Researcher: A tryptophan sits on one helix of our site on EngB, a probable bacterial GTP-binding protein.

The target sequence is: MRIESAEFVKSVTAHAGLPKDGLPEIAFVGRSNVGKSSMLNALTEKKGLARTSGTPGKTREINYFLVNQKFYFVDLPGYGYAKVSKTEQEKWRELIASYLQDREELKLVVLIIDARHPNLEIDLEMQEFLYFYGRRYAVVRTKADKLNQSETVKAKRLSEASFKHYEFIADFSAATGSGKSALLTKLQSFLTH

The starting minibinder, 63 residues long, is: MSELQKQFSSLRDQYESTRARLDAAGGNSEELKEELRELPYEALKVFQELVEERIEEAERQQQ

Co-folded model of the target and the binder:
Amino acid sequence: MRIESAEFVKSVTAHAGLPKDGLPEIAFVGRSNVGKSSMLNALTEKKGLARTSGTPGKTREINYFLVNQKFYFVDLPGYGYAKVSKTEQEKWRELIASYLQDREELKLVVLIIDARHPNLEIDLEMQEFLYFYGRRYAVVRTKADKLNQSETVKAKRLSEASFKHYEFIADFSAATGSGKSALLTKLQSFLTH
Amino acid sequence: MSELQKQFSSLRDQYESTRARLDAAGGNSEELKEELRELPYEALKVFQELVEERIEEAERQQQ
């Protein structure tokens, strides 16, 4: 698919605030600082569309970006970074559980991992959680430009052996744009029923 | 495998078992439906604790 427009629509901190227009959604999740914002900006060709927070775990919100006036990219709060208060943990838990359990518009979750660490335990536990909620998901290895060919083959083998029940696994580099067109083509198949 | 990882695996197995039991009952158990609603929430709580445990371990090793 070609991205012809992308715009920030809203931040959501509770299920009641989710959009009600029925448009399909692709959600993005990953460890804090994995490069999720850079990936979203590169995919949409909109520098600064998804803001990188300087303070990990600062906000527990879901960010909506309307793409081509037809579907959403949904930015989920990151995991595996700076400790937060018990109250913020509870808010995150309620928001994420409600979203993953009940959101019918959600068609695919993109689990973003660092290509240099292709099977971290915390990422494997996150995919178990996505599977636990019955969500279709794909793995995208970011920062693939950091690997040579031998390292890329090894990372592919490790991810394929370690992750279960994925729709696909792909490589991506926001720095070079490598893998962008192939990824967008794969994502498009989940936006059409 | 840490105690938290064992707890997470146990909750996943419990969810799968409860889902299978509800399917076998033709979807006709409010008790099993309630359990399926609660188990993912408990699993998410254990996941957050795993995250904290790993952050604390990393901080201890940065002396």
């Amino acid at each position: 698919m070609r991205i012809e427009s992308a715009e920030f629509v809203k931040s959501v901190t509770a299920h009641a605030g989710l959009p009600k227009d029925g448009l399909p959604e692709i959600a993005f999740v990953g460890r804090s600082n994995v490069g999720k914002s850079s990936m979203l900006n590169a995919l949409t060709e909109k520098k600064g569309l998804a803001r990188t927070s300087g303070t990990p775990g600062k906000t527990r919100e879901i960010n909506y970006f309307l793409v081509n006036q037809k579907f959403y990219f949904v930015d989920l709060p990151g995991y595996g970074y700076a400790k937060v208060s018990k109250t913020e943990q509870e808010k995150w838990r309620e928001l994420i559980a409600s979203y993953l359990q009940d959101r019918e518009e959600l068609k695919l979750v993109v689990l973003i991992i660092d290509a240099r660490h292709p099977n971290l335990e915390i990422d494997l536990e996150m995919q178990e959680f996505l599977y636990f909620y019955g969500r279709r998901y794909a793995v995208v290895r970011t920062k693939a430009d950091k690997l040579n060919q031998s390292e890329t083959v090894k990372a592919k083998r490790l991810s394929e052996a370690s992750f279960k029940h994925y729709e696909f696994i792909a490589d991506f580099s926001a720095a070079t744009g490598s893998g962008k067109s192939a990824l967008l083509t794969k994502l498009q198949s989940f936006l059409t029923h | 495998m840490s105690e938290l990882q064992k707890q997470f695996s146990s909750l996943r197995d419990q969810y799968e078992s409860t889902r299978a039991r509800l399917d076998a009952a033709g979807g006709n158990s409010e008790e099993l439906k309630e359990e399926l609603r609660e188990l993912p929430y408990e699993a998410l709580k254990v996941f957050q604790e795993l995250v904290e445990e790993r952050i604390e371990e990393a901080e201890r090793q940065q002396q």

Modeller: Every structure and binding verdict here is a computed prediction, not a measurement. Each candidate carries edits to the binder and is compared with the template, the best design so far.

Researcher: If F47->E were built, would it beat the starting design?

Modeller: Probably not; it is predicted to fall short. Neither design settles convincingly on the target, so contacts cannot explain why an acid fares worse than a ring at this helix 2 position.

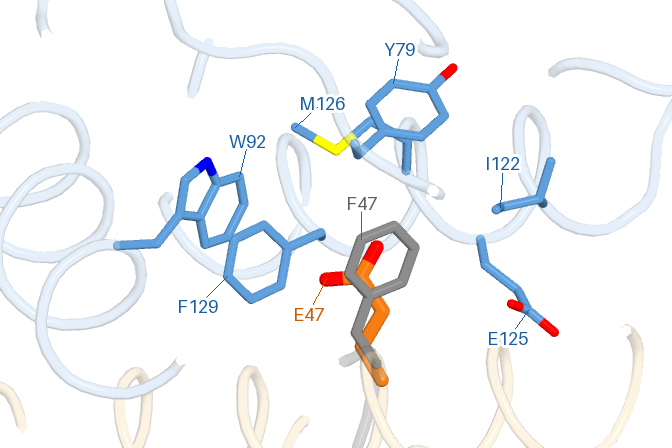
F47->E near target Y79, W92 and F129, with the old side chain gray, the new one orange and target residues blue. Here and below, any dashes link polar atoms that lie close in one sampled model; the text goes by what most predictions agree on, which may be fewer bonds.

Researcher: What's the verdict on V51->A?

Modeller: Neutral, with predicted binding about unchanged. Trimming this helix 2 side chain leaves the binder's placement uncertain.

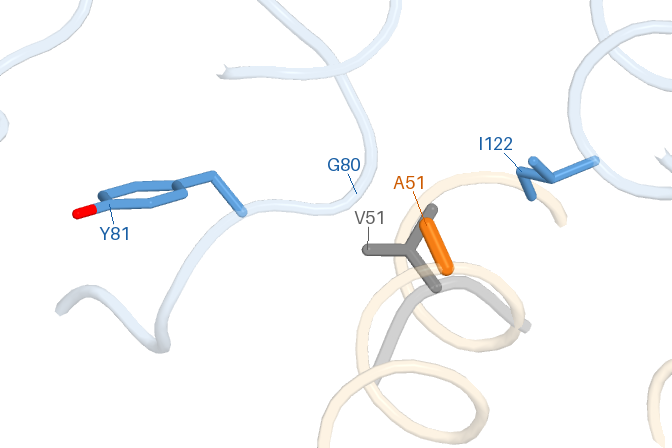
V51->A beside target G80, Y81 and I122.

Researcher: Is binding better after Y15->V/L44->W, or not?

Modeller: Not better; it is modelled as about the same. Helix 1 loses an aromatic residue and helix 2 gains one, without producing a dependable complex.

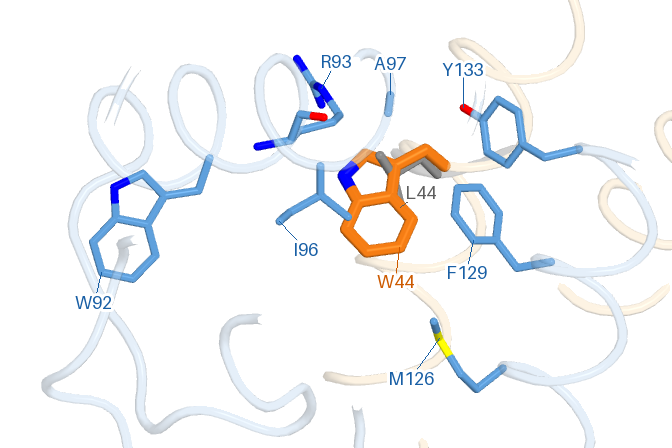
L44->W with target W92, R93 and F129.

Researcher: How does R12->K look for binding?

Modeller: Unremarkable, with no real change expected. Lysine keeps the positive charge on helix 1, and the docking remains unresolved.

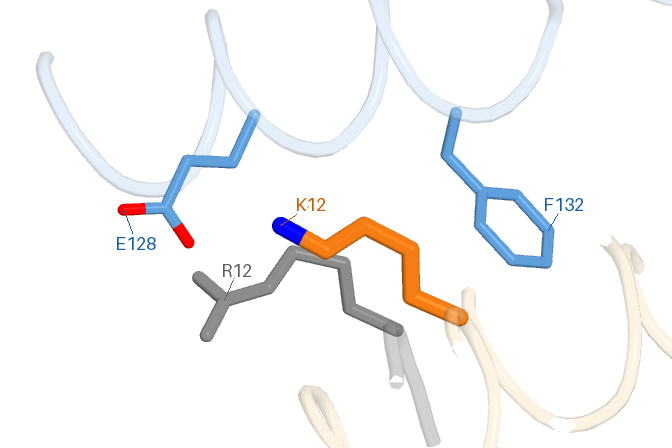
R12->K with target E128 and F132.

Researcher: How does F47->W fare against the template?

Modeller: Far better in the prediction, and it becomes the template. The previously unplaced binder now has a defined seat, with its W47 nestled against target Y79, W92, I122, E125 and F129 and hydrogen bonded to E125. Tryptophan probably suits this mostly greasy pocket because it offers a larger ring than phenylalanine, plus an NH donor. The earlier glutamate offers neither, and would bring a like charge toward target E125.

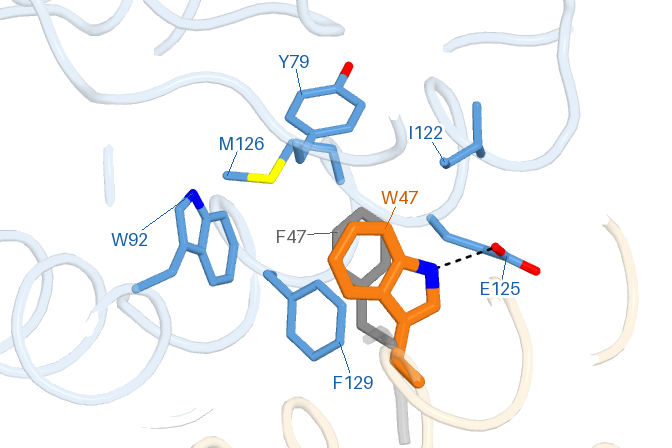
F47->W among target Y79, W92, I122, E125 and F129.

Researcher: Would a candidate with Y15->F beat that template?

Modeller: Most likely, yes, and the predicted gain carries it forward. The binder's tyrosine rests on target F132 and hydrogen bonds to its backbone. Phenylalanine keeps the packing and gives up the bond, which suggests that nonpolar contact matters more here than the hydroxyl.

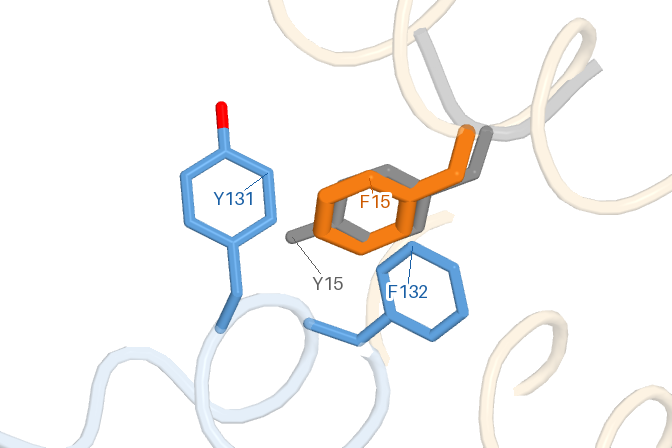
Y15->F beside target Y131 and F132.

Researcher: What's the verdict on F15->L/E52->R?

Modeller: Favourable: predicted binding improves, and both edits join the template. Leucine still lies against target F132. On helix 2, binder E52 touches target K83, forms a salt bridge with K86 and hydrogen bonds to Q89; arginine retains a bond to Q89 and trades the rest for one to the target's V84 backbone.

Elsewhere, binder R12 leaves target F132 and gains a salt bridge with E125, while binder R19 gains bonds to the backbone of target Y131 and F132. Helix 1 may be better seated, but neither edit can take the credit alone.

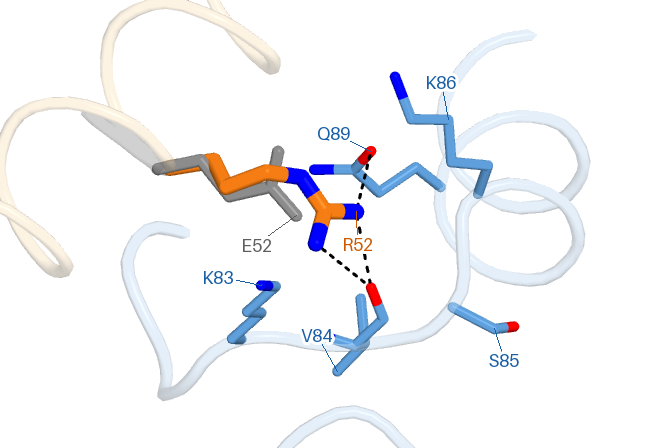
E52->R with target K83, V84, K86 and Q89.

Researcher: Is binding better after F8->M?

Modeller: No, it is predicted to be far worse. On helix 1, binder F8 presses against target E125 and F129, whereas methionine only grazes F129. Those target residues also flank binder W47, so the rigid ring probably completes a cluster that a flexible chain leaves open.

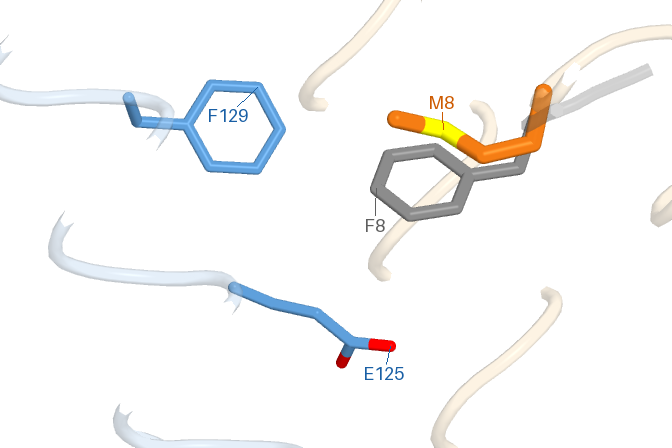
F8->M beside target E125 and F129.

Researcher: How does L15->F/Q48->P look?

Modeller: Poor; modelled binding deteriorates. Binder position 15 contacts target F132 either way. Binder Q48 lies along target Q89 and W92, hydrogen bonding to R93 and the Q89 backbone, while proline keeps only the packing with Q89. Despite new contacts from binder Y41 and V51, its R12 loses the bridge to target E125 and its R19 loses the backbone bonds. Proline may also strain helix 2, though the edits aren't separated here.

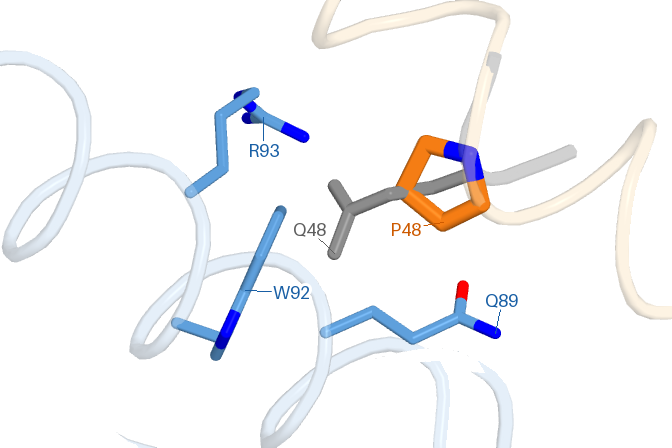
Q48->P with target Q89, W92 and R93.

Researcher: Briefly, how does L44->M fare against the template?

Modeller: About equally, by prediction, so leucine stays. Both side chains sit against target W92, R93 and F129, suggesting that either medium-sized hydrophobic residue can cover this patch.

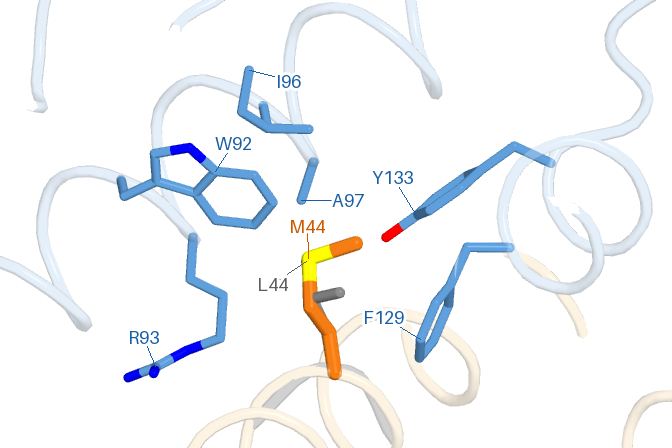
L44->M among target W92, R93 and F129.

Researcher: Assuming A43->I were built, would it beat the template?

Modeller: Probably not; it is expected to fall far short. Alanine and isoleucine both meet target F129 from helix 2. However, binder R12 loses its bridge to target E125, binder Y41 loses its bond to target R93, and binder R52 ends up near the like charge of target K86. The branched side chain may be too bulky for the gap, shifting the interface.

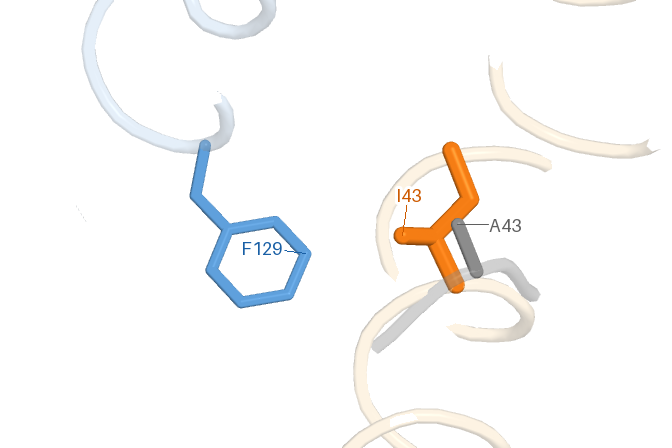
A43->I beside target F129.

Researcher: What's the verdict on L44->M/Q48->P?

Modeller: Unfavourable, with far weaker predicted binding. In the template these positions cover target Q89, W92, R93 and F129; this candidate cannot be reliably placed at all. Methionine alone is neutral, so suspicion falls on proline, by itself or in combination. It lacks both glutamine's polar side chain and the backbone NH that a helix uses.

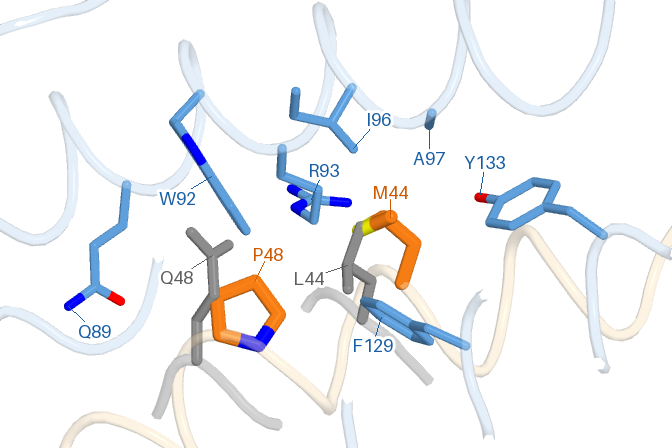
L44->M/Q48->P with target Q89, W92, R93 and F129.

Researcher: Is binding better after P40->V/A43->I, or not?

Modeller: Not better; it is computed to be worse. Valine, like proline, meets target Y133, and binder position 43 still meets target F129. Binder R37 gains a hydrogen bond to target Q101, while binder R19 loses its bond to the target's Y131 backbone. The drop is smaller than with isoleucine alone, so valine may help helix 2 accommodate the bulk.

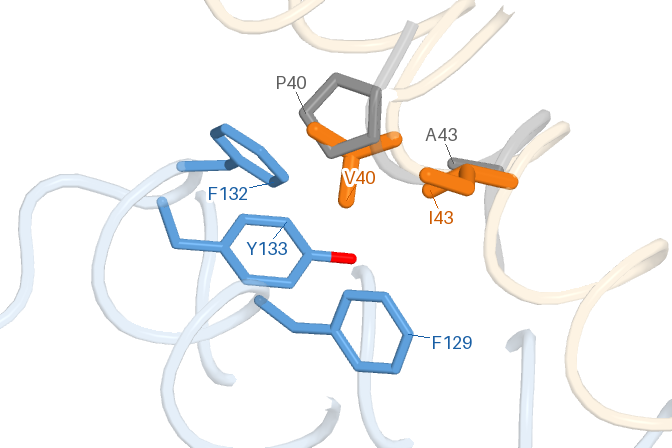
P40->V/A43->I near target F129, F132 and Y133.

Researcher: How does E16->W look for binding?

Modeller: Unremarkable; predicted binding is about level, and the template stands. The glutamate on helix 1 merely brushes target F132, whereas tryptophan spreads over target E128, Y131, F132, K164 and H165 and hydrogen bonds to E128. Meanwhile, the salt bridges from binder R12 to target E125 and from binder E49 to target K86 disappear, perhaps cancelling the benefit of the added surface.

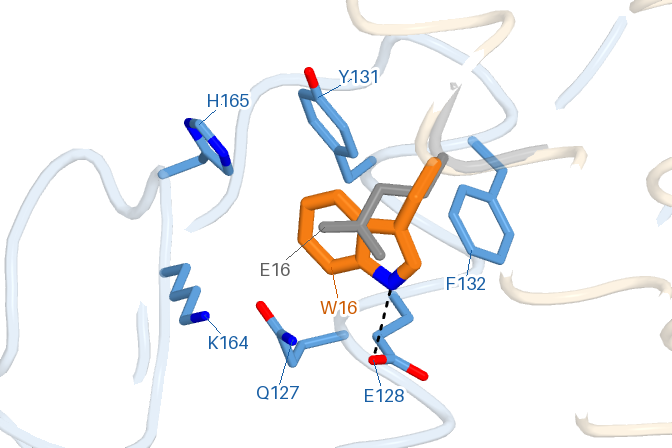
E16->W with target E128, Y131, F132, K164 and H165.

Researcher: How does L15->E/E49->Y fare against the template?

Modeller: Far worse, as modelled. Glutamate still reaches target F132, but puts a charge against a nonpolar ring. On helix 2, tyrosine replaces the salt bridge to target K86 with glancing contact to K86 and Q89. Binder R12 also loses its bridge to target E125, and binder A43 parts from target F129. The previous candidate sheds the same bridges without a net cost, which hints that the charge at position 15 is the problem, though neither edit is isolated.

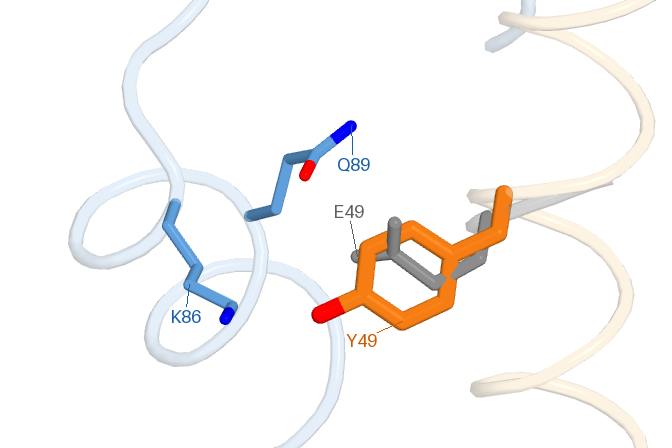
E49->Y beside target K86 and Q89.

Researcher: If R19->M were built, would it beat the template?

Modeller: Probably not; they are predicted to be even, so arginine stays. From helix 1, it leans on target Y131 and hydrogen bonds to the backbone of Y131 and F132. Methionine lies against both residues, apparently making up for the bonds with nonpolar contact.

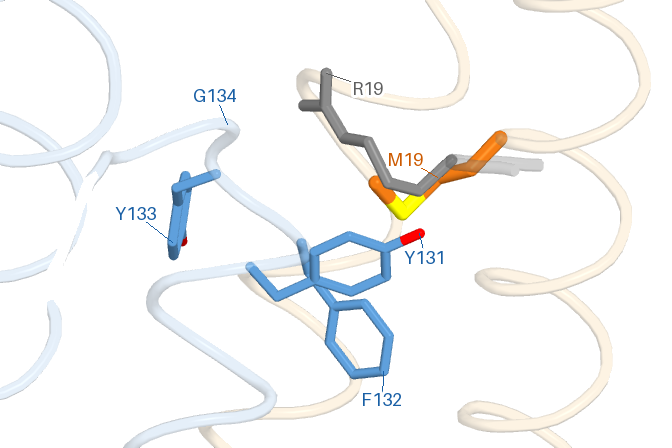
R19->M near target Y131 and F132.

Researcher: What's the verdict on L36->M/Q48->L?

Modeller: Neutral. Predicted binding is about unchanged, and neither edit is kept. At binder position 36 on helix 2, faint contact with target Q101 and F132 becomes firmer contact with F132. Binder L48 loses glutamine's bond to target R93 but covers Q89, W92 and R93, and bonds to Q89 through its own backbone. Binder Y41 gains a bond to target E90, while binder E49 loses its salt bridge. Glutamine therefore seems replaceable, at least in this pairing.

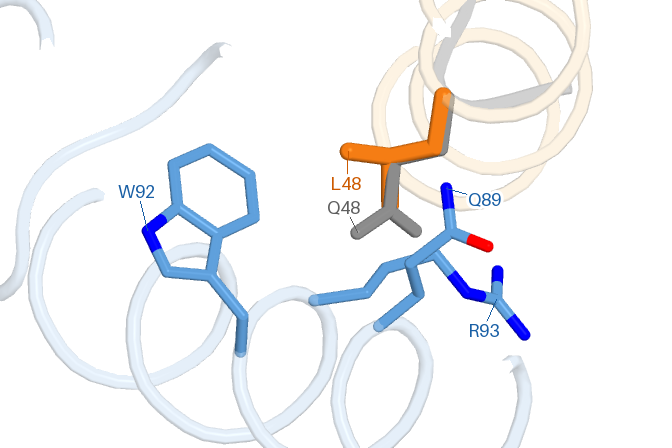
Q48->L with target Q89, W92 and R93.

Researcher: Which design comes out best overall?

Modeller: The one carrying Y15->L/F47->W/E52->R relative to the start. It has a confidently modelled interface and is predicted to bind far better.

Its sequence is: MSELQKQFSSLRDQLESTRARLDAAGGNSEELKEELRELPYEALKVWQELVRERIEEAERQQQ

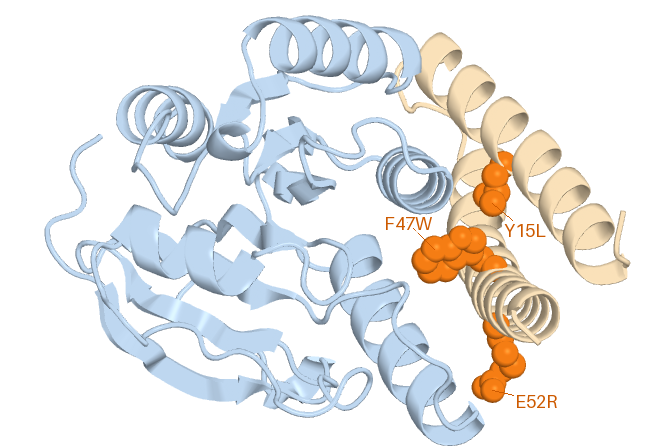
The whole final complex, with the target pale blue, the binder pale orange and side chains that differ from the start as orange spheres.

Researcher: What does this target want from a binder?

Modeller: Above all, the predictions favor tryptophan at binder position 47, filling the pocket of target Y79, W92, I122, M126 and F129 while bonding to E125. Around target F129, they favor a binder with an aromatic ring at 8, a small alanine at 43, and leucine or methionine at 44. Binder position 15 does best with a nonpolar side chain against target F132.

Polar contacts surround that core. Binder R12 and R54 pair with the target's acidic patch of E121, E125 and E128, while binder Q48 and R52 bond around target Q89, although R52's benefit appears only together with L15. Binder positions 16 and 19 tolerate the hydrophobic replacements tried, without a predicted gain.

The predictions argue against an acid at 47 and probably at 15, losing the ring at 8, extra bulk at 43, and, judging from paired edits, proline at 48.